The target was a PTS EIIA type-2 domain-containing protein from Bacillales, possibly represented here by a single domain. Its site combined a helical face with neighbouring loops, against which a 64-residue minibinder laid its first two helices.

Target sequence: MRFLDTSLISLDVEAKDAQEAIRAAGQLLVEIGAAEDSYVEAMLTAFQEQGPYIVVAPHIAIPHAKAESGVHEASVSFVRLKQPVAFGHPENDPVELVFALGSSSSSEHIDLLRRLTTLLNEPTNIEALKAARTPEDIEGLIESSIIEQGE

Starting binder: MREREREREEREELREQLKYIIARLLRISGGSSKAKAWLKRFLRFTLEDVGVEDDVDDILELFQ

Structure prediction before any mutation:
Amino acid sequence: MRFLDTSLISLDVEAKDAQEAIRAAGQLLVEIGAAEDSYVEAMLTAFQEQGPYIVVAPHIAIPHAKAESGVHEASVSFVRLKQPVAFGHPENDPVELVFALGSSSSSEHIDLLRRLTTLLNEPTNIEALKAARTPEDIEGLIESSIIEQGE
Amino acid sequence: MREREREREEREELREQLKYIIARLLRISGGSSKAKAWLKRFLRFTLEDVGVEDDVDDILELFQ
Repeated sequence: MRFLDTSLISLDVEAKDAQEAIRAAGQLLVEIGAAEDSYVEAMLTAFQEQGPYIVVAPHIAIPHAKAESGVHEASVSFVRLKQPVAFGHPENDPVELVFALGSSSSSEHIDLLRRLTTLLNEPTNIEALKAARTPEDIEGLIESSIIEQGE
Repeated sequence: MREREREREEREELREQLKYIIARLLRISGGSSKAKAWLKRFLRFTLEDVGVEDDVDDILELFQ
């Protein structure tokens, strides 16, 4: 599992629309070898067909596709957009924070969602994601959050 | 026998994880009835292959 490694983080990304933002987040999964290009296309197709269901909270999108061939390792990438982008969601637009989920099974999807929602459940973590200057700042945030989740 | 018990334990663990995820997503999204409707679409798409669509609906009804 690769959950927000520094190689999976890209900050101040320029994207003109939601499709470019989704592709940028998905491309990080491809670049580390966790997913094939076909998975990125599946995420884009799902967004085009289903609409902005992936915008789960104000300014936050979690693009993904169904668990299919094309994902080799469970992973989450993070893209922070330089300028927020409209995804078409009536309440949560514009989006600034994009987390792509890559998984090969529904159990991996659930585990990734559990970890991601644990991180996002704290408003100070969301503020830190917005304020991070380097991917290494976010790595430190994730390590601290895991320790404090000793429940 | 052990296989059936293993499957039941895995399904119950899955439901507990879903409760945990849903509670947090509702908190992050503000928890309105519109937020629940969008979250339902998100989770039903994500988990379509698992066959837990009814579990998602049931769990969402537990939260305000």

All structures and binding outcomes below were estimated by computation, and none was measured. Each step introduced several binder substitutions into the running best and was compared with it; they were carried forward only when predicted affinity improved.

Step 1 combined p.Arg11His, p.Arg24Ile and p.Arg41Lys, and was expected to enhance affinity. In helix 1, the binder's Ile24 lay against target Thr117 and Asn121, as arginine had, but with a compact, uncharged side chain. In helix 2, Lys41 kept the hydrogen bond to the backbone of target Gln50 and added packing against that residue and Tyr53. Position 11 had no lasting contact before or after. Either interface change could have helped, and all three substitutions were retained.

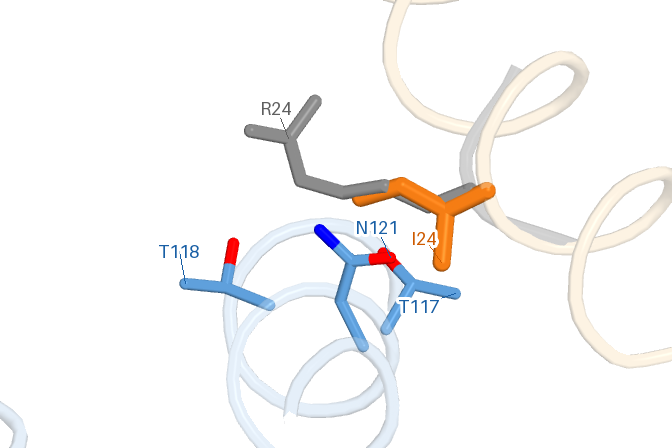
The p.Arg24Ile substitution beside target Thr117, Thr118 and Asn121, with the old side chain gray, the new one orange and target residues blue. These views use one predicted model apiece and draw its polar contacts as dashes; the description keeps to bonds found in a majority of the models.

Step 2 introduced p.Leu25Ala, p.Lys34Glu and p.Phe42His, which were expected to reduce affinity greatly. The binder's Phe42, in helix 2, had occupied a largely hydrophobic pocket formed by target Tyr53, Val56, Ile62, His64 and Leu113. The smaller, polar histidine reached only His64, albeit with a hydrogen bond. Binder Ala25 lost the leucine's contacts with target Val56 and Thr117, while Glu34 brought a negative charge near target Glu91. Lost nonpolar packing was a likely cause.

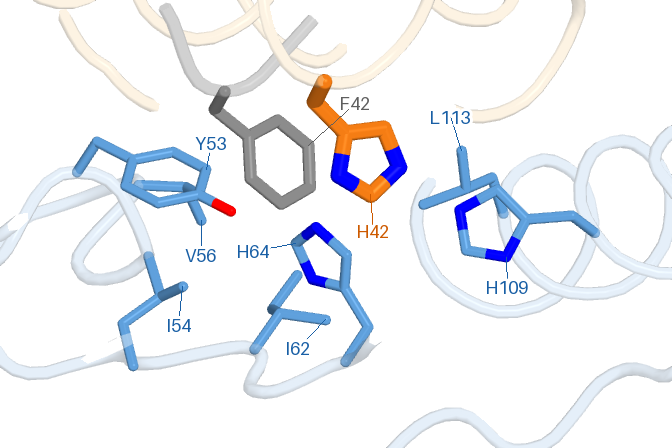
The p.Phe42His substitution among target Tyr53, Val56, Ile62, His64 and Leu113.

Affinity was expected to fall with p.Leu14Tyr, p.Phe42Gln and p.Val50Trp in step 3. Of the pocket residues, the binder's Gln42 touched only target Tyr53, again suggesting that a small polar group was a poor replacement for the phenyl ring. Binder Tyr14 preserved the contact with target Ile110, whereas Trp50 lost its own and kept only Ser106.

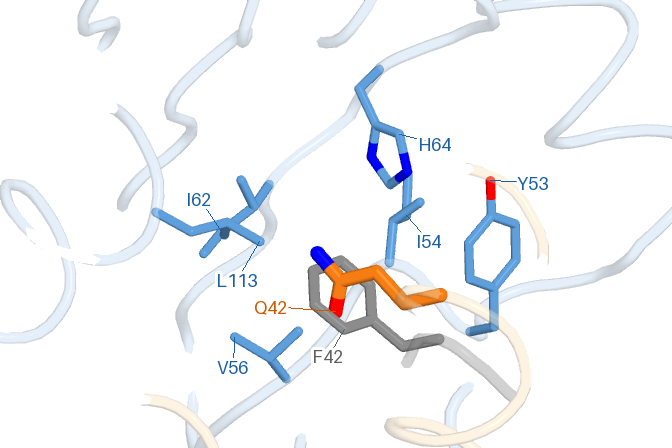
The p.Phe42Gln substitution with target Tyr53, Val56, Ile62, His64 and Leu113.

In step 4, p.Ile28Phe, p.Ser29Leu and p.Val50Asn were also expected to reduce affinity. At the end of binder helix 1, Phe28 added target Leu120 to its contact with Ala57, and Leu29 met target Val56, which serine had only skimmed. However, binder Asn50 lost target Ile110, Leu39 lost target Val56, and Thr46 lost its hydrogen bond to target His64. The extra bulk may have disturbed the seating of helix 2.

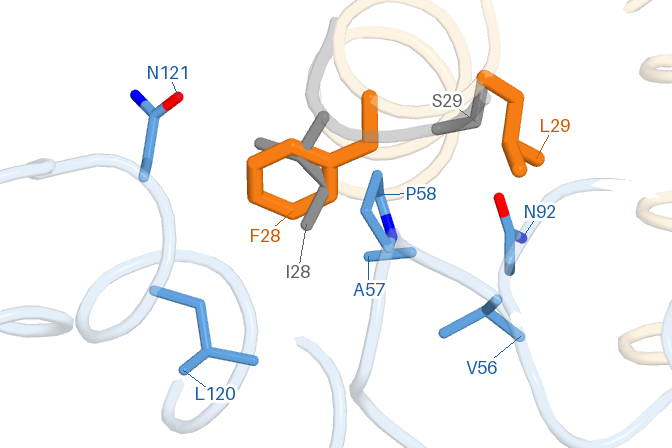
The p.Ile28Phe and p.Ser29Leu substitutions near target Val56, Ala57 and Leu120.

Step 5, comprising p.Leu25Gln, p.Ser29Gln and p.Phe45His, was expected to reduce affinity sharply. Each new side chain formed a hydrogen bond with the target: Gln25 with Thr117, Gln29 with the Val56 backbone, and His45 with Tyr53. Yet binder positions 25 and 39 lost their packing against target Val56, and position 45 left target His64 and Lys66. Polar groups must shed water to enter an interface, and these bonds probably did not repay that cost or the lost packing.

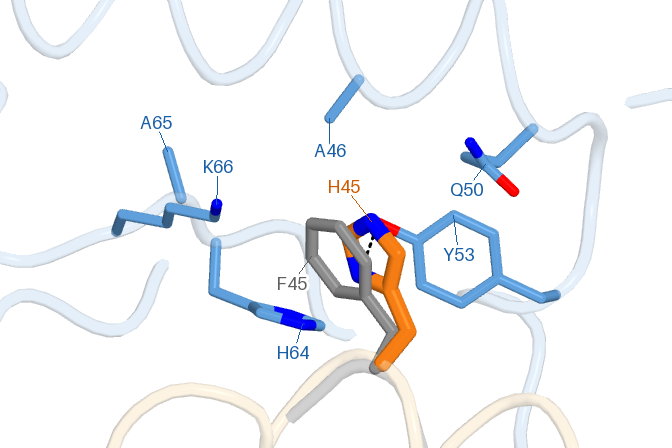
The p.Phe45His substitution with target Gln50, Tyr53, His64 and Lys66.

Step 6 brought p.Leu14Ser, p.Tyr20Ser and p.Gly30His, with no appreciable change in expected affinity. In binder helix 1, Ser14 only grazed target Ile110, and Ser20 gave up the tyrosine's packing against target Arg114 and hydrogen bond to Thr118. Binder His30, in the following loop, gained a hydrogen bond to target Glu91. Either the lost contacts mattered little or the new ones offset them. The running best was unchanged.

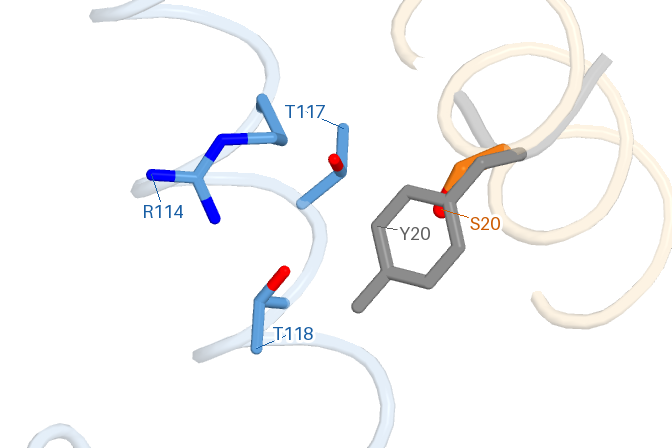
The p.Tyr20Ser substitution opposite target Arg114, Thr117 and Thr118.

Together, p.Tyr20Asp, p.Ile21Asp, p.Gly30Thr and p.Phe45Leu were expected to reduce affinity in step 7. The binder's Asp21 stayed beside target Arg114 but lost Leu113, a hydrophobic neighbour poorly suited to a carboxylate. Asp20 made no lasting contact, and Leu45 exchanged target His64 and Lys66 for Gln50 while keeping Tyr53. Binder Thr30 gained contact with target Pro58 and a hydrogen bond to Glu91. The charge at position 21 was a plausible culprit, though it was not tested alone.

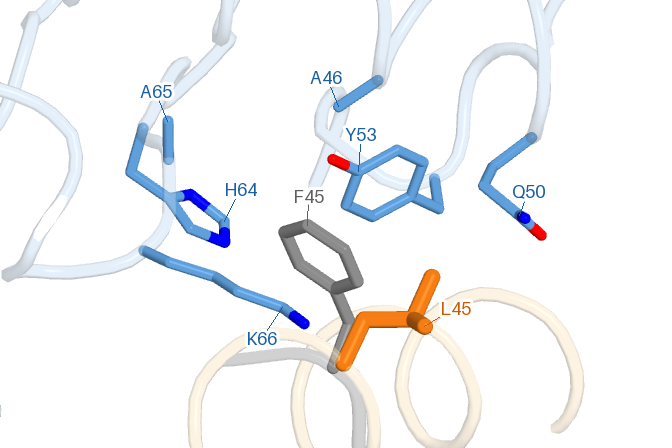
The p.Phe45Leu substitution with target Gln50, Tyr53, His64 and Lys66.

For step 8, p.Ile21Met, p.Leu25His and p.Thr46Ile, the expected result was a large reduction in affinity. The binder's Thr46 had hydrogen-bonded to target His64 and His109. Isoleucine extended the packing to target Leu101 and Leu113, but lacked the hydroxyl for those side-chain bonds. Binder His25 placed a polar ring against target Val56 and Thr117, where leucine had been, and Met21 additionally reached Thr117. Mismatched polarity at positions 25 and 46 may have outweighed the broader contact.

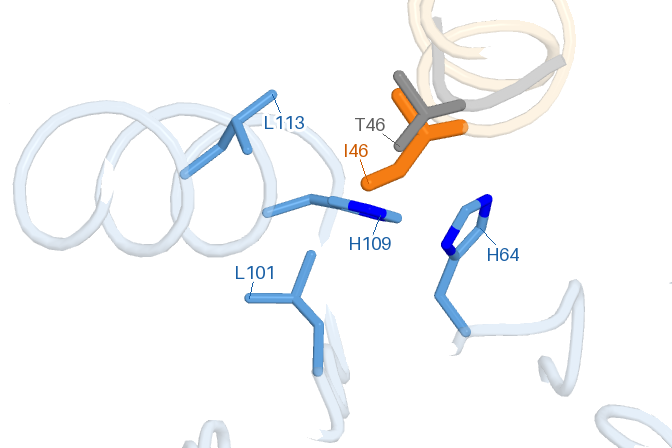
The p.Thr46Ile substitution among target His64, Leu101, His109 and Leu113.

Step 9 joined p.Ile21Gly, p.Ile28Asn, p.Asp49Thr and p.Val50Phe, and was expected to reduce affinity severely. The binder could not be placed reliably on the target, so its new contacts were unknown. Previously, binder Ile21 had met target Leu113 and Arg114, Ile28 had met target Ala57, and Asp49 and Val50 had lain by target Ser106. Removing both isoleucines probably stripped helix 1 of nonpolar support, and glycine also tends to destabilize helices.

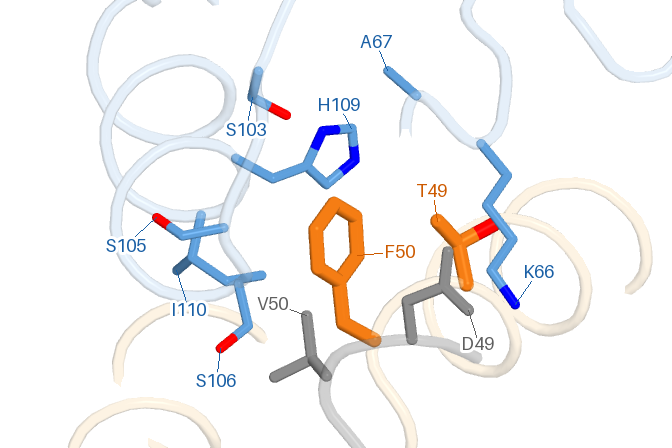
The p.Val50Phe and p.Asp49Thr substitutions, drawn with target Lys66, Ser106, His109 and Ile110.

The substitutions of step 10, p.Leu14Ile, p.Lys34Glu, p.Val52Leu and p.Asp55Leu, were expected to enhance affinity. In the loop after binder helix 2, the longer Leu52 reached target Ser106, which valine had not. Binder Glu34 now rested against target Pro90 and Glu91 despite the like charge, so this substitution was unlikely to explain step 2 by itself. Ile14 kept target Ile110, and Leu55, in helix 3, stayed outside the interface. Broader packing may have helped, and all four entered the running best.

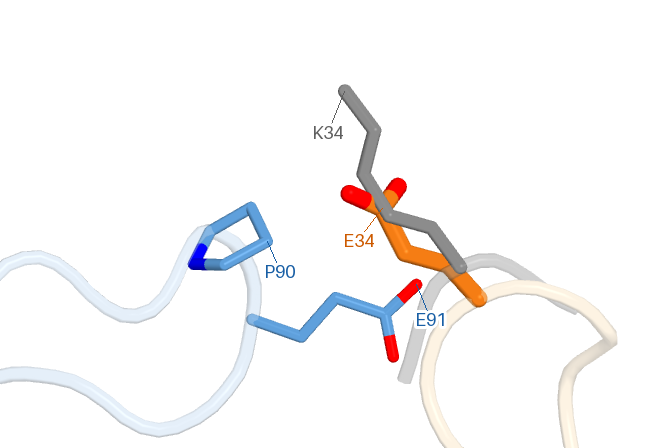
The p.Lys34Glu substitution beside target Pro90 and Glu91.

In step 11, p.Ile14Tyr and p.Lys41Ser left expected affinity about the same. The binder's Tyr14 spread from target Ile110 onto Ser106 and Ser107, hydrogen-bonding to the latter's backbone. The short Ser41 lost the lysine's bond to target Gln50 and scarcely reached Tyr53. A gain and a loss may have cancelled, and neither substitution was kept.

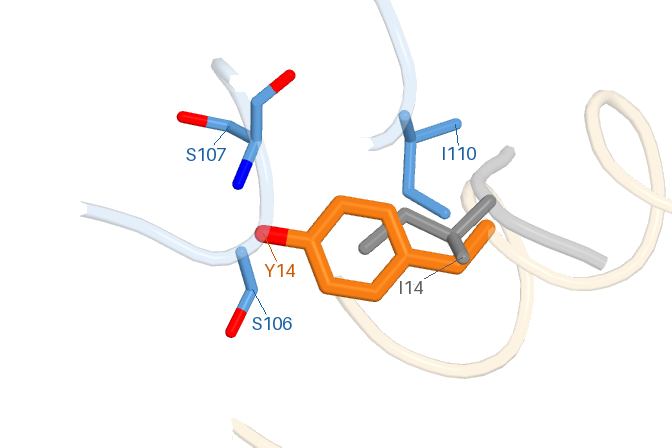
The p.Ile14Tyr substitution with target Ser106, Ser107 and Ile110.

Step 12 applied p.Arg27Tyr, p.Phe42Leu, p.Phe45Tyr and p.Leu52Val, and was expected to reduce affinity. Although hydrophobic, the binder's Leu42 no longer reached target Val56 or Leu113, suggesting that the pocket required size as well. Tyr27 lost the arginine's hydrogen bond to target Asn121, and Val52 withdrew from target Ser106. Binder Tyr45 added contacts with target Ala46 and Lys66, apparently without compensating.

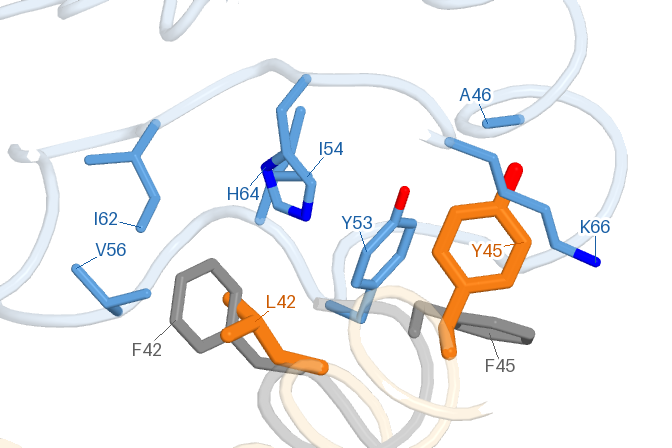
The p.Phe42Leu and p.Phe45Tyr substitutions with target Tyr53, Val56, Ile62, His64 and Lys66.

With p.Phe45Tyr, p.Glu48Ile and p.Asp49Asn, step 13 was expected to leave affinity essentially unchanged. The binder's Tyr45 kept the phenylalanine's packing against target Gln50 and Tyr53 and added a hydrogen bond to Gln50. Asn49 gained a hydrogen bond to target His64 but lost a backbone one to Ala67, while position 48 remained marginal to target Lys66. Tyr45 thus seemed an unlikely main cause of the preceding decline. These substitutions were set aside.

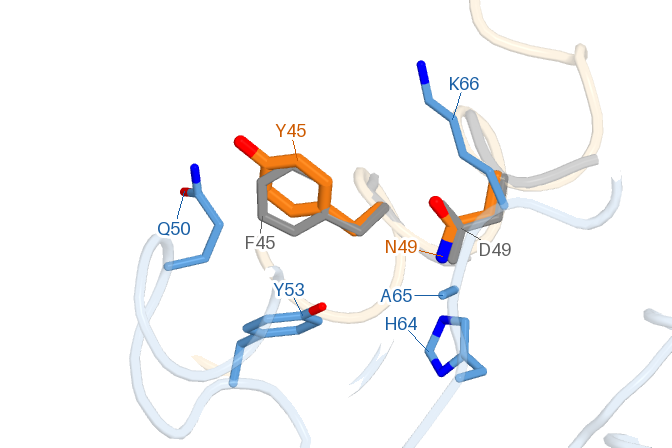
The p.Asp49Asn and p.Phe45Tyr substitutions near target Gln50, Tyr53, His64 and Lys66.

Step 14 paired p.Ala35Gln with p.Phe42Tyr and was expected to enhance affinity. Early in binder helix 2, Gln35 hydrogen-bonded to target Glu91 and Asn92, whereas alanine had only brushed Glu91. Tyr42 kept a large ring in the pocket, exchanging target Leu113 for Ile54, and hydrogen-bonded to His64 and the Ile62 backbone. Here polar bonds were added with little sacrifice of packing, which may explain the gain. Both substitutions were carried forward.

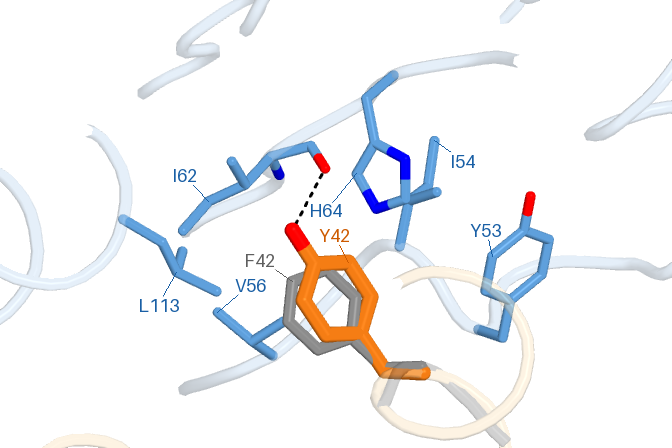
The p.Phe42Tyr substitution among target Tyr53, Ile54, Val56, Ile62 and His64.

In step 15, p.Tyr20Val, p.Phe45Ile and p.Ile59Ala were expected to enhance affinity. The binder's Ile45 covered target Gln50 and Tyr53 as phenylalanine had, so a ring appeared unnecessary there. Val20 lost the bond to target Thr118 and nearly all contact with Arg114, but binder Ile24 now reached Thr118 and Gln17 hydrogen-bonded to target Asp111. Position 59, in helix 3, remained off the interface. The contacts did not clearly explain the gain, but this variant became the running best.

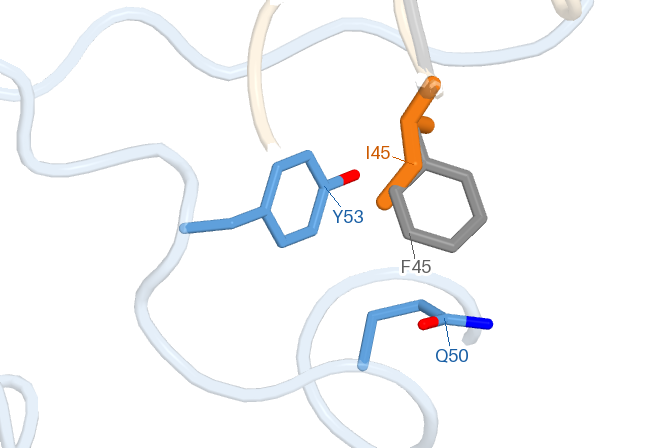
The p.Phe45Ile substitution against target Gln50 and Tyr53.

Step 16 tested p.Gln17Trp, p.Asp49Asn and p.Val50His, and expected affinity held level. The binder's Trp17 lost the hydrogen bond to target Asp111 but lay more broadly across that helix. Asn49 kept the bond to target His64 while losing the aspartate's salt bridge with Lys66. His50 preserved the valine's packing against target Ser106 and His109 and added hydrogen bonds to both. These exchanges seemed to balance and were not adopted.

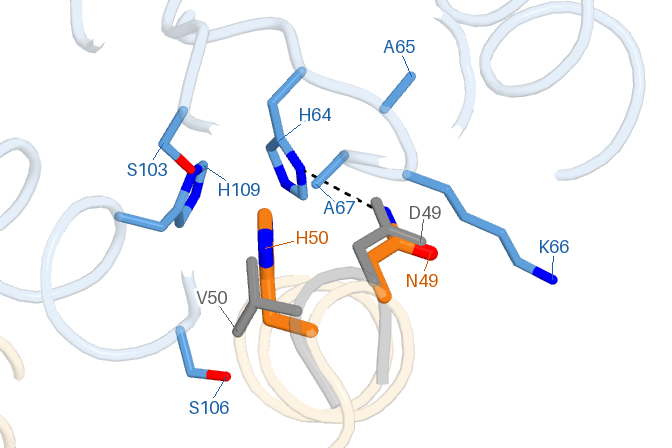
The p.Asp49Asn and p.Val50His substitutions with target His64, Lys66, Ser106 and His109.

In step 17, p.Tyr42Phe and p.Asp49Asn were expected to have little effect on affinity. The binder's Phe42 lost the hydroxyl's bonds but filled the same pocket and regained target Leu113. Asn49 gave up the bonds to target His64 and Lys66 and formed a backbone hydrogen bond with Ala67. The ring at position 42 therefore seemed more important than its hydroxyl, hinting that binder Gln35 had contributed in step 14. The running best stood.

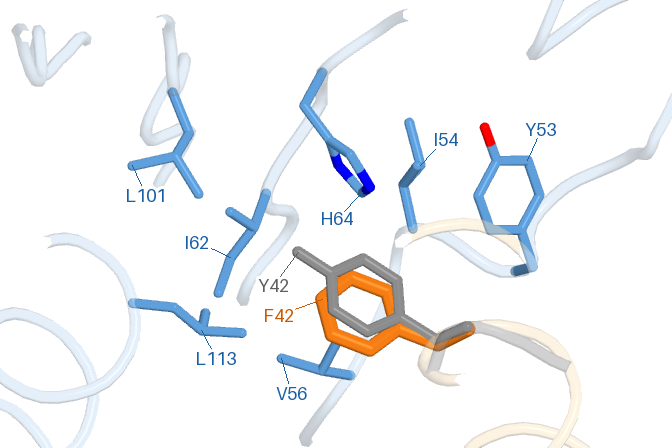
The p.Tyr42Phe substitution among target Tyr53, Ile54, Val56, Ile62, His64 and Leu113.

Step 18 combined p.Ser29Phe, p.Trp38Phe and p.Asp49Glu, and was expected to reduce affinity markedly. The binder's Phe38 kept target Pro52, His89 and Pro90 but, being smaller than tryptophan, lost Tyr53. Glu49 kept the bond to target His64 without the salt bridge to Lys66. Phe29 added target Val56 to its Ala57 contact, while binder Leu25 lost both target Val56 and Thr117. The bulky ring may have wedged helix 1 away, although no substitution was isolated.

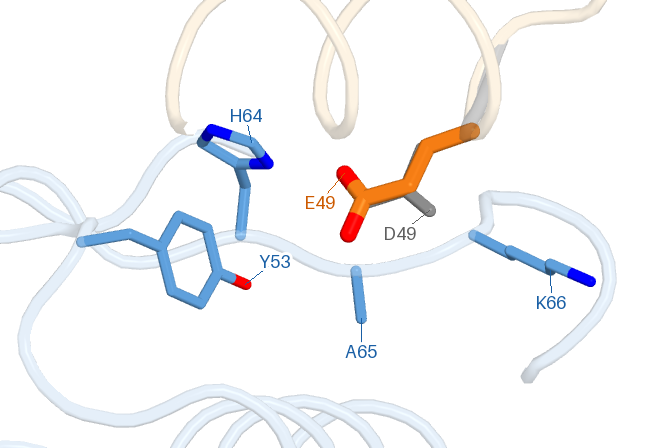
The p.Asp49Glu substitution near target Tyr53, His64, Ala65 and Lys66.

The best design overall came from step 15 and accumulated the substitutions of steps 1, 10, 14 and 15. Its interface was predicted with confidence, and its expected affinity was far higher than that of the starting binder.

Final binder: MREREREREEHEEIREQLKVIIAILLRISGGSSEQKAWLKKYLRITLEDVGLEDLVDDALELFQ

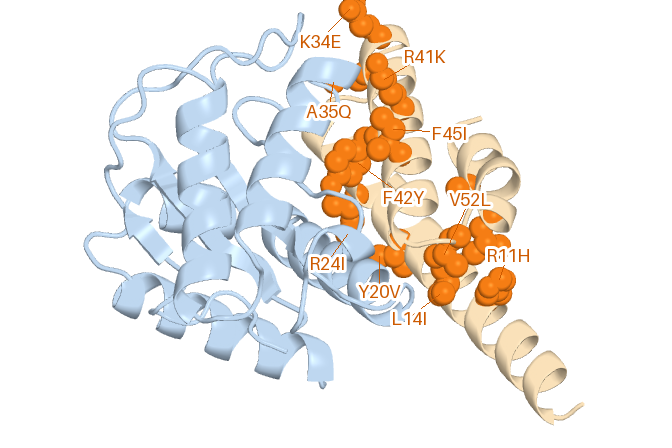
The whole final complex, with the target pale blue, the binder pale orange and side chains differing from the start shown as orange spheres.

Overall, the predictions favored a hydrophobic centre, although grouped substitutions made each assignment an inference. Binder position 42 needed a large aromatic side chain, phenylalanine or tyrosine, in the pocket around target Tyr53, Val56, Ile62 and His64. Binder Leu25 against target Val56 and Thr117 appeared similarly important, supported by isoleucines at 21, 24 and 28 and by Trp38 over the target's loops. Isoleucine sufficed at position 45.

Around this centre, the favored polar contacts joined binder Gln35 to target Glu91 and Asn92, binder Thr46 to target His64, and binder Arg27 to target Asn121. Binder position 49 accepted aspartate or asparagine, while 14, 17 and 20 appeared fairly tolerant. The predictions argued against smaller side chains at 42, alanine or polar residues at 25, aspartate or glycine at 21, loss of the hydroxyl at 46, and anything bulky in place of Ser29. New hydrogen bonds were favored chiefly when they left the nonpolar packing intact.